The starting design is a 67-residue minibinder set against a DUF2778 domain-containing protein from Cyanobacteriota.

Target sequence: MPLTASSDLIYGSLKLVYRDGQYIDYIATSGCQQWQQPGDEWARGKGPIPAGFDYRIPTTPYWLPTRGIEGFFFHITPDPVSSLGDTRSELGIHFDANAPGSAGCIVLKNFSGWQRFCDRMEAIAKSGIKSIPLSVNYH

Starting binder: SFSPEEKREFLEELARGAKNPEARDFILEFAREDPSLRAFLLIVRRFPELQKPVQRFFNRQVDAALQ

The predicted pose of the binder on its target:
Amino acid sequence: MPLTASSDLIYGSLKLVYRDGQYIDYIATSGCQQWQQPGDEWARGKGPIPAGFDYRIPTTPYWLPTRGIEGFFFHITPDPVSSLGDTRSELGIHFDANAPGSAGCIVLKNFSGWQRFCDRMEAIAKSGIKSIPLSVNYH
Amino acid sequence: SFSPEEKREFLEELARGAKNPEARDFILEFAREDPSLRAFLLIVRRFPELQKPVQRFFNRQVDAALQ
């Protein structure tokens, strides 16, 4: 079973990482296209998910009807996330349904990859694991 | 999270309420063969009118987790 998740948004990557270091890699991005640079992390509604090591993702999603999502949503915690007076909230993992990028969520770009991600998270949930740690890096 | 049996039972209920016979057949195939999260993605993608009942089903998990 994958034990952790790791995102490297410079490479457009979300990985599910096994105990032995093997991983499944998904094409993913975060933030609006013009706001996907180091330093944009705290631009609310535009910038990518802030770098950090203390996030968790649940293995069971809920469904959002919101335009640009219209599907499963894995709500990232903590929510909100704050640093020095800046905040970001309502961050999650979903499919990039109709426009490049997101308001800050980690979005998977390929629909067949998204289906496989959901299958894998479902398998993790079936094993009894309710959440996994997520680290977000830009280097 | 919902078990495969819980998802199968919901899919059967969803099919019974669907007015479109193509949607009923499509849903029942997943209920029989593969009641997974992927099934719901494909069903709503093909038949967008089914999004609301699917949303209500999965959002019960969030409500239960808050108890």
């Amino acid at each position: 079973m994958p034990l952790t998740a790791s995102s490297d948004l410079i490479y457009g990557s979300l990985k599910l990482v096994y105990r032995d270091g093997q991983y499944i890699d998904y094409i993913a991005t975060s933030g609006c296209q013009q706001w996907q640079q180091p330093g944009d992390e705290w631009a609310r509604g535009k910038g990518p998910i802030p770098a950090g090591f203390d996030y968790r993702i649940p293995t069971t999603p809920y469904w959002l009807p919101t335009r640009g999502i219209e599907g499963f949503f894995f709500h990232i915690t903590p929510d909100p996330v704050s640093s020095l007076g800046d905040t970001r909230s309502e961050l999650g993992i979903h499919f990039d349904a109709n426009a490049p990028g997101s308001a800050g969520c980690i979005v998977l770009k390929n629909f067949s990859g998204w289906q496989r991600f959901c299958d894998r998270m479902e398998a993790i949930a079936k094993s009894g694991i309710k959440s996994i740690p997520l680290s977000v890096n830009y280097h | 999270s919902f078990s495969p049996e819980e998802k199968r039972e919901f899919l059967e209920e969803l099919a019974r309420g669907a007015k479109n016979p193509e949607a009923r057949d499509f849903i029942l195939e997943f209920a029989r063969e593969d009641p997974s999260l992927r099934a719901f993605l494909l069903i709503v993608r093909r038949f967008p009118e089914l999004q609301k009942p699917v949303q209500r089903f999965f959002n019960r998990q969030v409500d239960a987790a808050l108890q």

The binder rests mainly on its third and fourth helices. From helix 3, L37, F40 and L41 cover target F72, with L41 also reaching target W63, W114, Q115 and C118. From helix 4, Q51, V54, Q55 and N59 gather around target W63. Binder K7 and R38 form salt bridges with target E122 and D119, respectively.

All structures here are models, so every effect on binding is a prediction, not a measurement. Each trial edits the binder and is compared with the baseline, the best design so far.

## Trial 1: K7H

K7H, in helix 1, sharply reduces predicted binding. Lysine pairs with target E122, whereas the histidine variant has no reliable placement. A shorter, mostly neutral side chain probably cannot sustain that salt bridge. K7 stays.

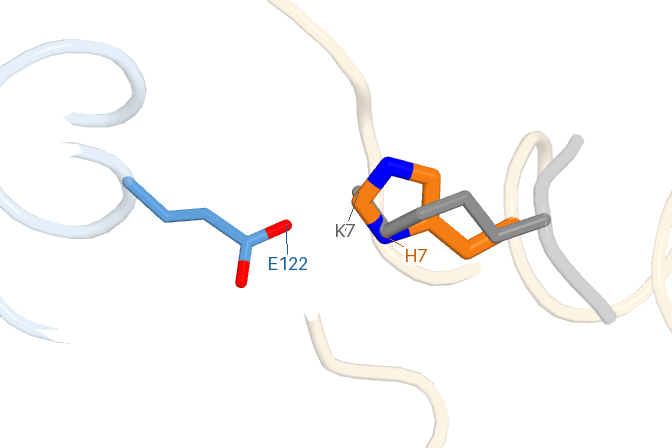
K7H beside target E122, with the old side chain gray, the new one orange and the target residue blue. The close-ups each come from a single predicted structure, whose polar contacts are dashed; some don't hold up in repeat predictions, and the text doesn't count them.

## Trial 2: F40L

The calculation strongly disfavors F40L in helix 3. Phenylalanine lies against target F72, and with leucine the binder's position becomes uncertain. Both are hydrophobic, so the ring's size or flat face may be what matters. F40 stays.

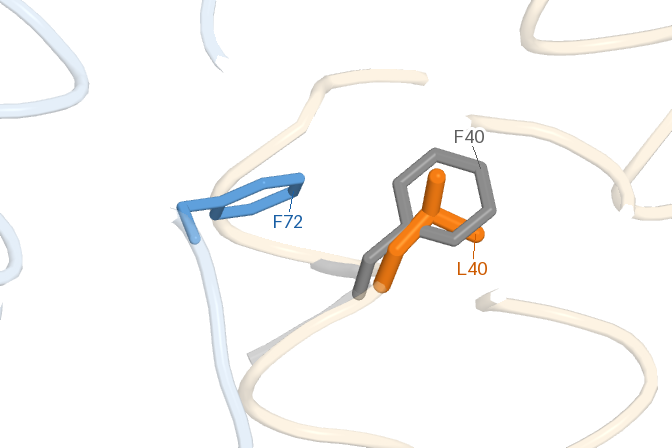
F40L near target F72, with the variant laid onto the earlier pose.

## Trial 3: L41T

Predicted affinity falls with L41T. Leucine spans target W63, F72, W114, Q115 and C118, while threonine meets only target F111, which binder L42 now touches too. A small, polar residue seems to underfill this largely hydrophobic pocket. The edit is dropped.

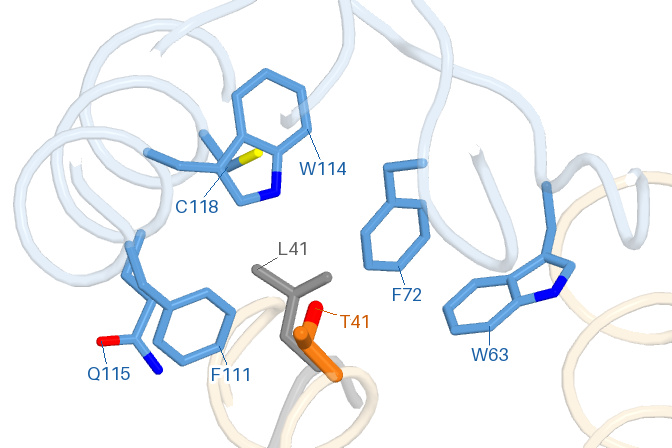
L41T among target W63, F72, F111, W114, Q115 and C118.

## Trial 4: L37T

L37T leaves predicted binding essentially unchanged. Threonine keeps leucine's contact with target F72 and a hydrogen bond to target E122, but gives up target P61 and C118. Binder R38 gains a backbone hydrogen bond to target Q115, perhaps offsetting the lost packing. The baseline stands.

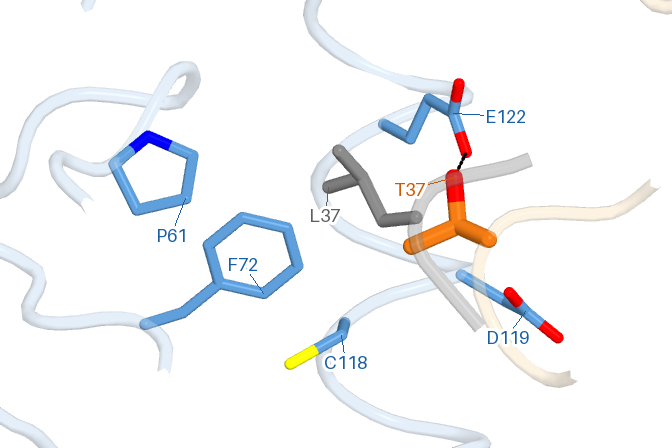
L37T with target P61, F72, C118, D119 and E122.

## Trial 5: L41F

With L41F, predicted affinity falls steeply. Leucine fits between target F72 and the helix bearing target W114, but the variant yields no dependable complex. The rigid ring is plausibly too bulky for that space. The edit is dropped.

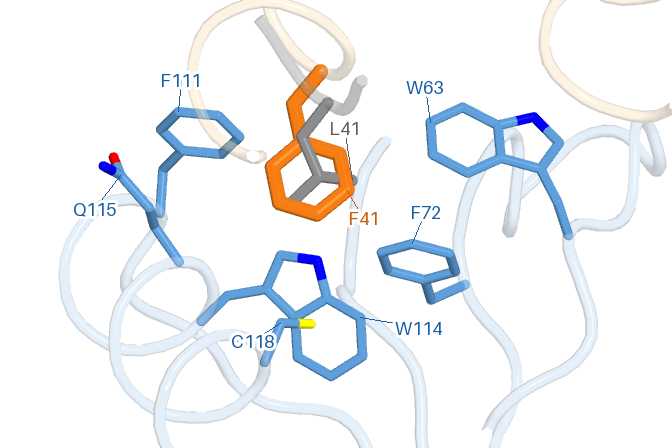
L41F among target W63, F72, F111, W114, Q115 and C118.

## Trial 6: L41I

L41I improves predicted binding. Isoleucine trades target W63 for F111 while keeping target F72, W114, Q115 and C118. The backbone hydrogen bond from binder L37 moves from target E122 to D119, and binder R38 adds another there. Branching nearer the backbone may suit the pocket's shape at the same volume. This becomes the baseline.

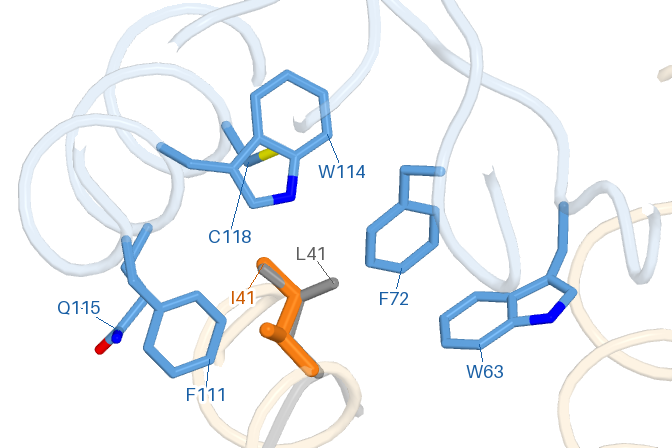
L41I among target W63, F72, F111, W114, Q115 and C118.

## Trial 7: V44A

V44A, in helix 3, is disfavored by the calculation. Alanine still touches target W63, but binder I41 loses target W114 and binder Q51 loses target P65. Valine's extra bulk may help seat these neighbors. V44 stays.

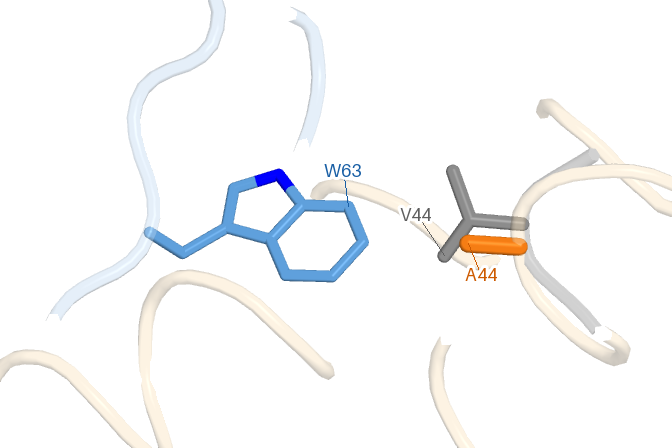
V44A beside target W63.

## Trial 8: R38L

Predicted binding is much reduced by R38L. Arginine contacts target Q115 and D119, whereas leucine retains only Q115. Both backbone hydrogen bonds to target D119 disappear, and binder I41 loses target W114 and Q115. This acidic edge likely prefers a long, positive side chain. R38 stays.

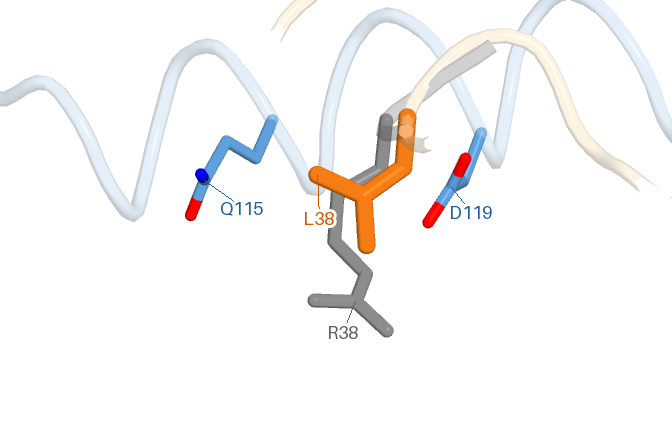
R38L with target Q115 and D119.

## Trial 9: Q51F

Q51F, in helix 4, lowers predicted affinity greatly. Glutamine hydrogen-bonds to target W63 and lies against target P65 and E70; the variant cannot be placed reliably. Phenylalanine's inability to supply that bond is a possible cause. Q51 stays.

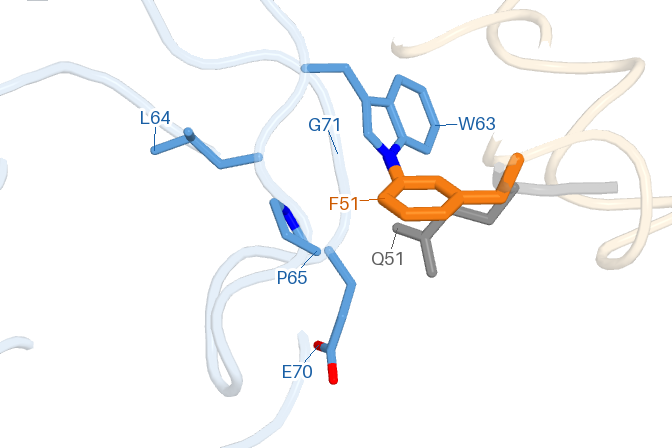
Q51F with target W63, L64, P65, E70 and G71.

## Trial 10: Q51R

Q51R is strongly disfavored by the calculation. Arginine forms a salt bridge with target E70 but surrenders glutamine's hydrogen bond to target W63 and its packing against W63 and P65. The new charge pair apparently cannot replace that fit. The baseline stands.

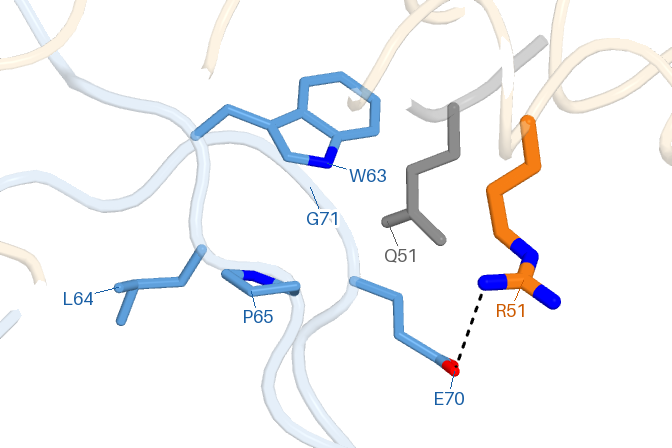
Q51R with target W63, L64, P65, E70 and G71.

## Trial 11: L37M

Predicted affinity rises with L37M. Methionine preserves leucine's contacts with target P61, F72, C118 and E122 and the backbone hydrogen bond to target D119, against which it now also packs. Binder R38 loses its own backbone bond there. The flexible, unbranched chain may follow this surface more closely. M37 joins I41 in the baseline.

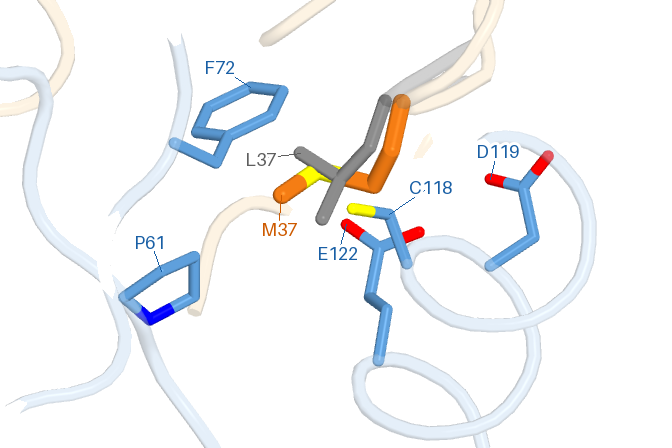
L37M with target P61, F72, C118, D119 and E122.

## Trial 12: N59W

N59W, in helix 4, greatly reduces predicted binding. Asparagine hydrogen-bonds to the backbone of target W63, and with tryptophan no convincing arrangement emerges. The large indole probably cannot reproduce that close polar contact. N59 stays.

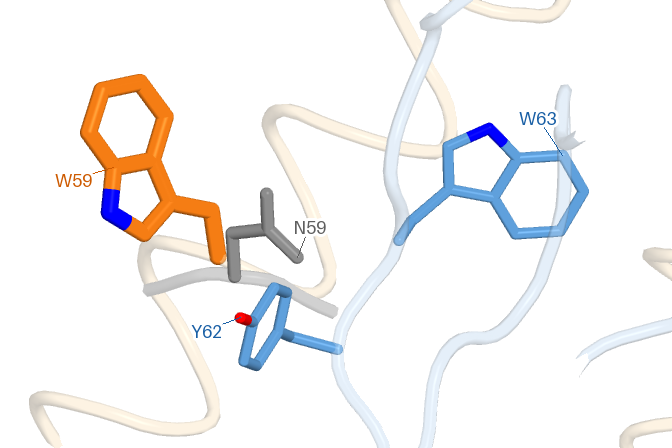
N59W near target Y62 and W63, with the variant laid onto the earlier pose.

## Trial 13: L42Y

The calculation heavily disfavors L42Y in helix 3. Tyrosine keeps leucine's contacts with target F111 and Q115 and adds a hydrogen bond to the latter. Binder I41 loses target W114, but the contacts do not readily explain so large a drop. L42 stays.

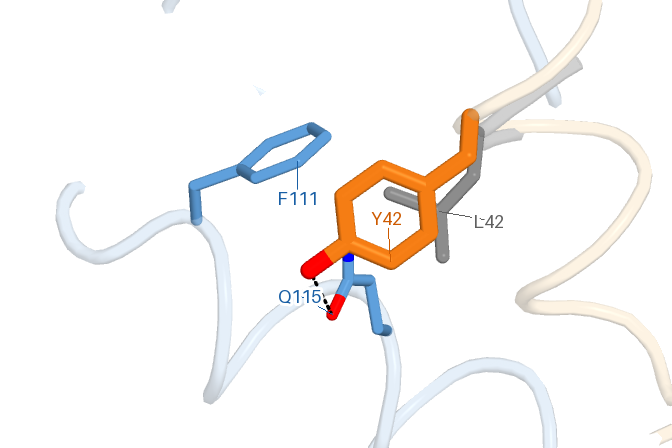
L42Y with target F111 and Q115.

## Trial 14: F58M

Predicted affinity holds about level with F58M in helix 4. Methionine rests on target F72 as phenylalanine does, suggesting that hydrophobic bulk suffices here without a ring. The baseline keeps F58.

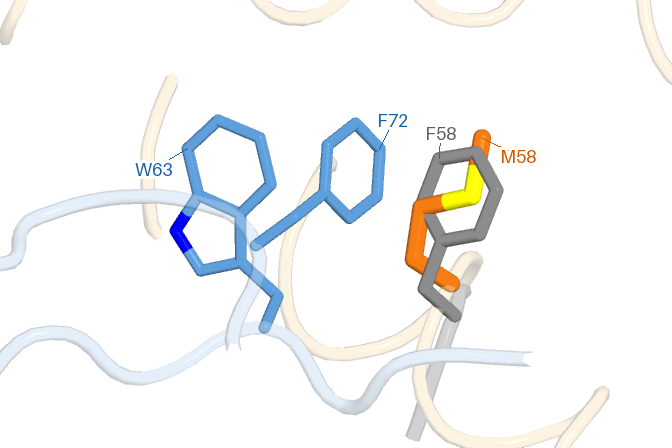
F58M with target W63 and F72.

## Trial 15: S36Q

S36Q, in the loop before helix 3, makes no appreciable difference to predicted binding. Serine only grazes target D119, while glutamine packs against it. Binder R38 gains a salt bridge and backbone hydrogen bond to that aspartate, but binder M37 stops packing there, so the changes may cancel. S36 stays.

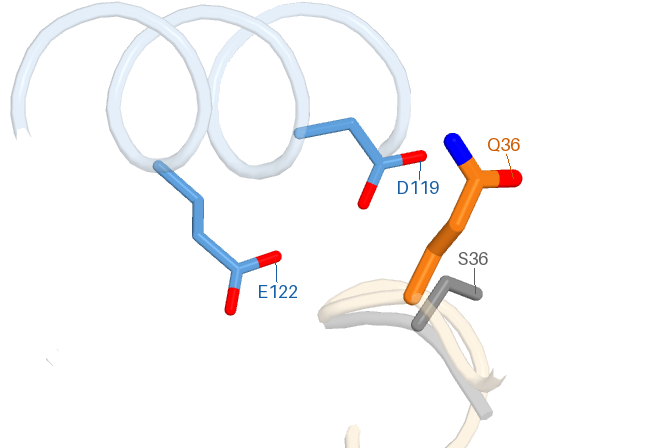
S36Q with target D119 and E122.

## Trial 16: V44W

With V44W, predicted binding is severely reduced. Valine sits against target W63, while the tryptophan variant finds no trustworthy placement. There is probably too little room for a second large ring. V44 stays.

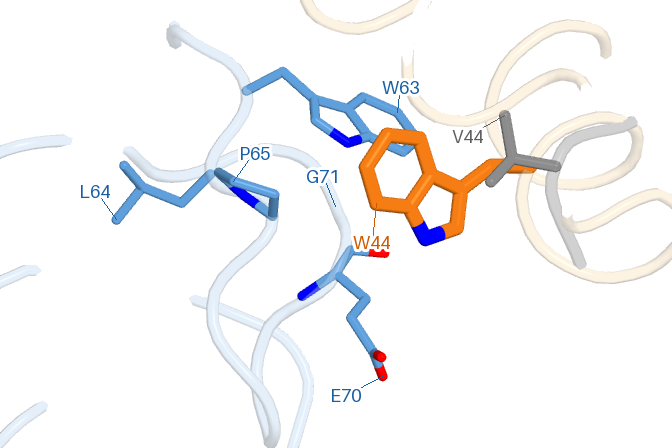
V44W near target W63, L64, P65, E70 and G71, with the variant laid onto the earlier pose.

## Trial 17: I41Q

I41Q brings a large fall in predicted affinity. Glutamine hydrogen-bonds to target W114, but of isoleucine's packing partners it retains only target F72. Binder M37 also loses target D119. Burying an amide in this hydrophobic pocket likely costs more than the bond returns. I41 stays.

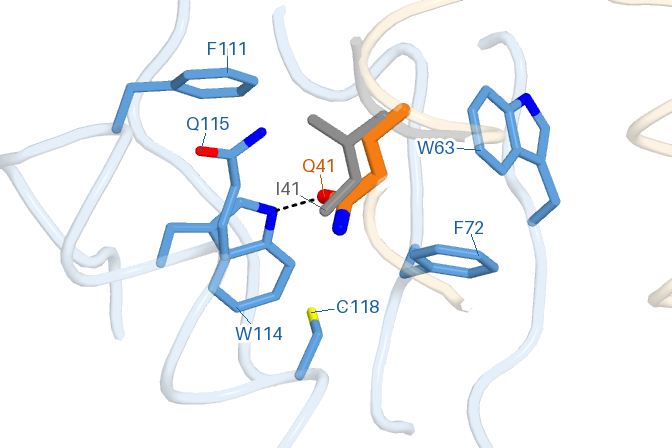
I41Q among target W63, F72, F111, W114, Q115 and C118.

## Trial 18: N59Q

N59Q is heavily disfavored by the calculation. The hydrogen bond to the backbone of target W63 vanishes, and glutamine finds no consistent partner. The binder shifts, and its I41 loses target W114. One extra methylene seems enough to misplace the amide. N59 stays.

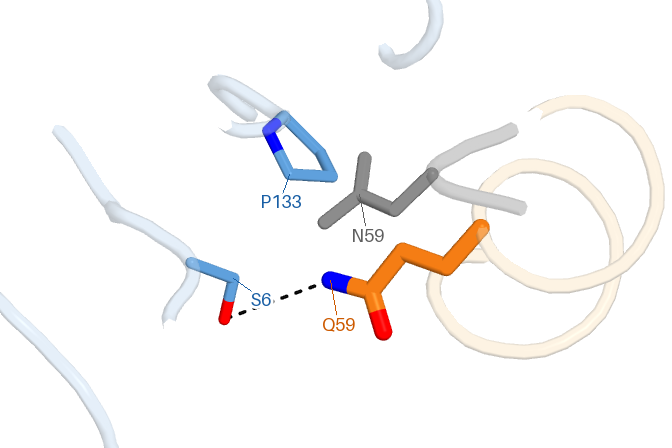
N59Q with target S6 and P133, the old binder laid onto the new pose.

## The resulting design

The best design carries L37M and L41I, and its predicted binding is greatly improved over the start, with a confidently modelled interface.

Final binder: SFSPEEKREFLEELARGAKNPEARDFILEFAREDPSMRAFILIVRRFPELQKPVQRFFNRQVDAALQ

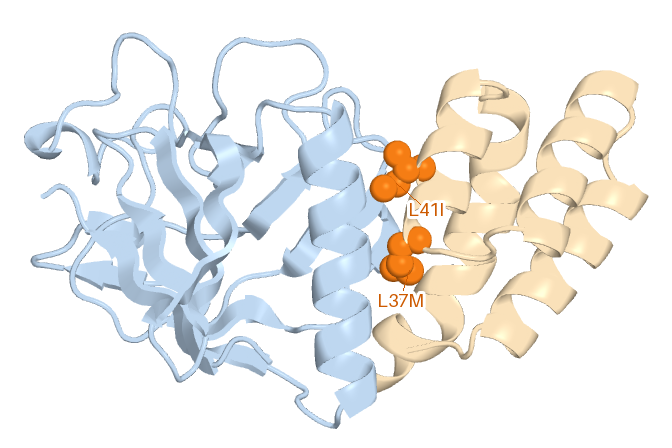
The whole final complex, with the target pale blue, the binder pale orange and the M37 and I41 side chains as orange spheres.

## What this target wants

The predictions favor closely fitted hydrophobic side chains around target F72 and W63. Binder position 41 does best with isoleucine, ahead of leucine and of the smaller, polar or aromatic replacements tried. Position 37 prefers methionine, though threonine does about as well as leucine. Position 40 favors phenylalanine over leucine, while 58 accepts phenylalanine or methionine. Moderate size suits positions 42 and 44, which favor leucine and valine, respectively.

Around this core, the calculation favors specific polar partners: binder K7 by target E122, binder R38 by target Q115 and D119, and binder Q51 and N59 hydrogen-bonding to target W63. The predictions argue against removing those positive charges, lengthening the amide at 59, or putting aromatic rings at 41, 42, 44, 51 or 59. They also disfavor trading established packing for a new hydrogen bond or salt bridge.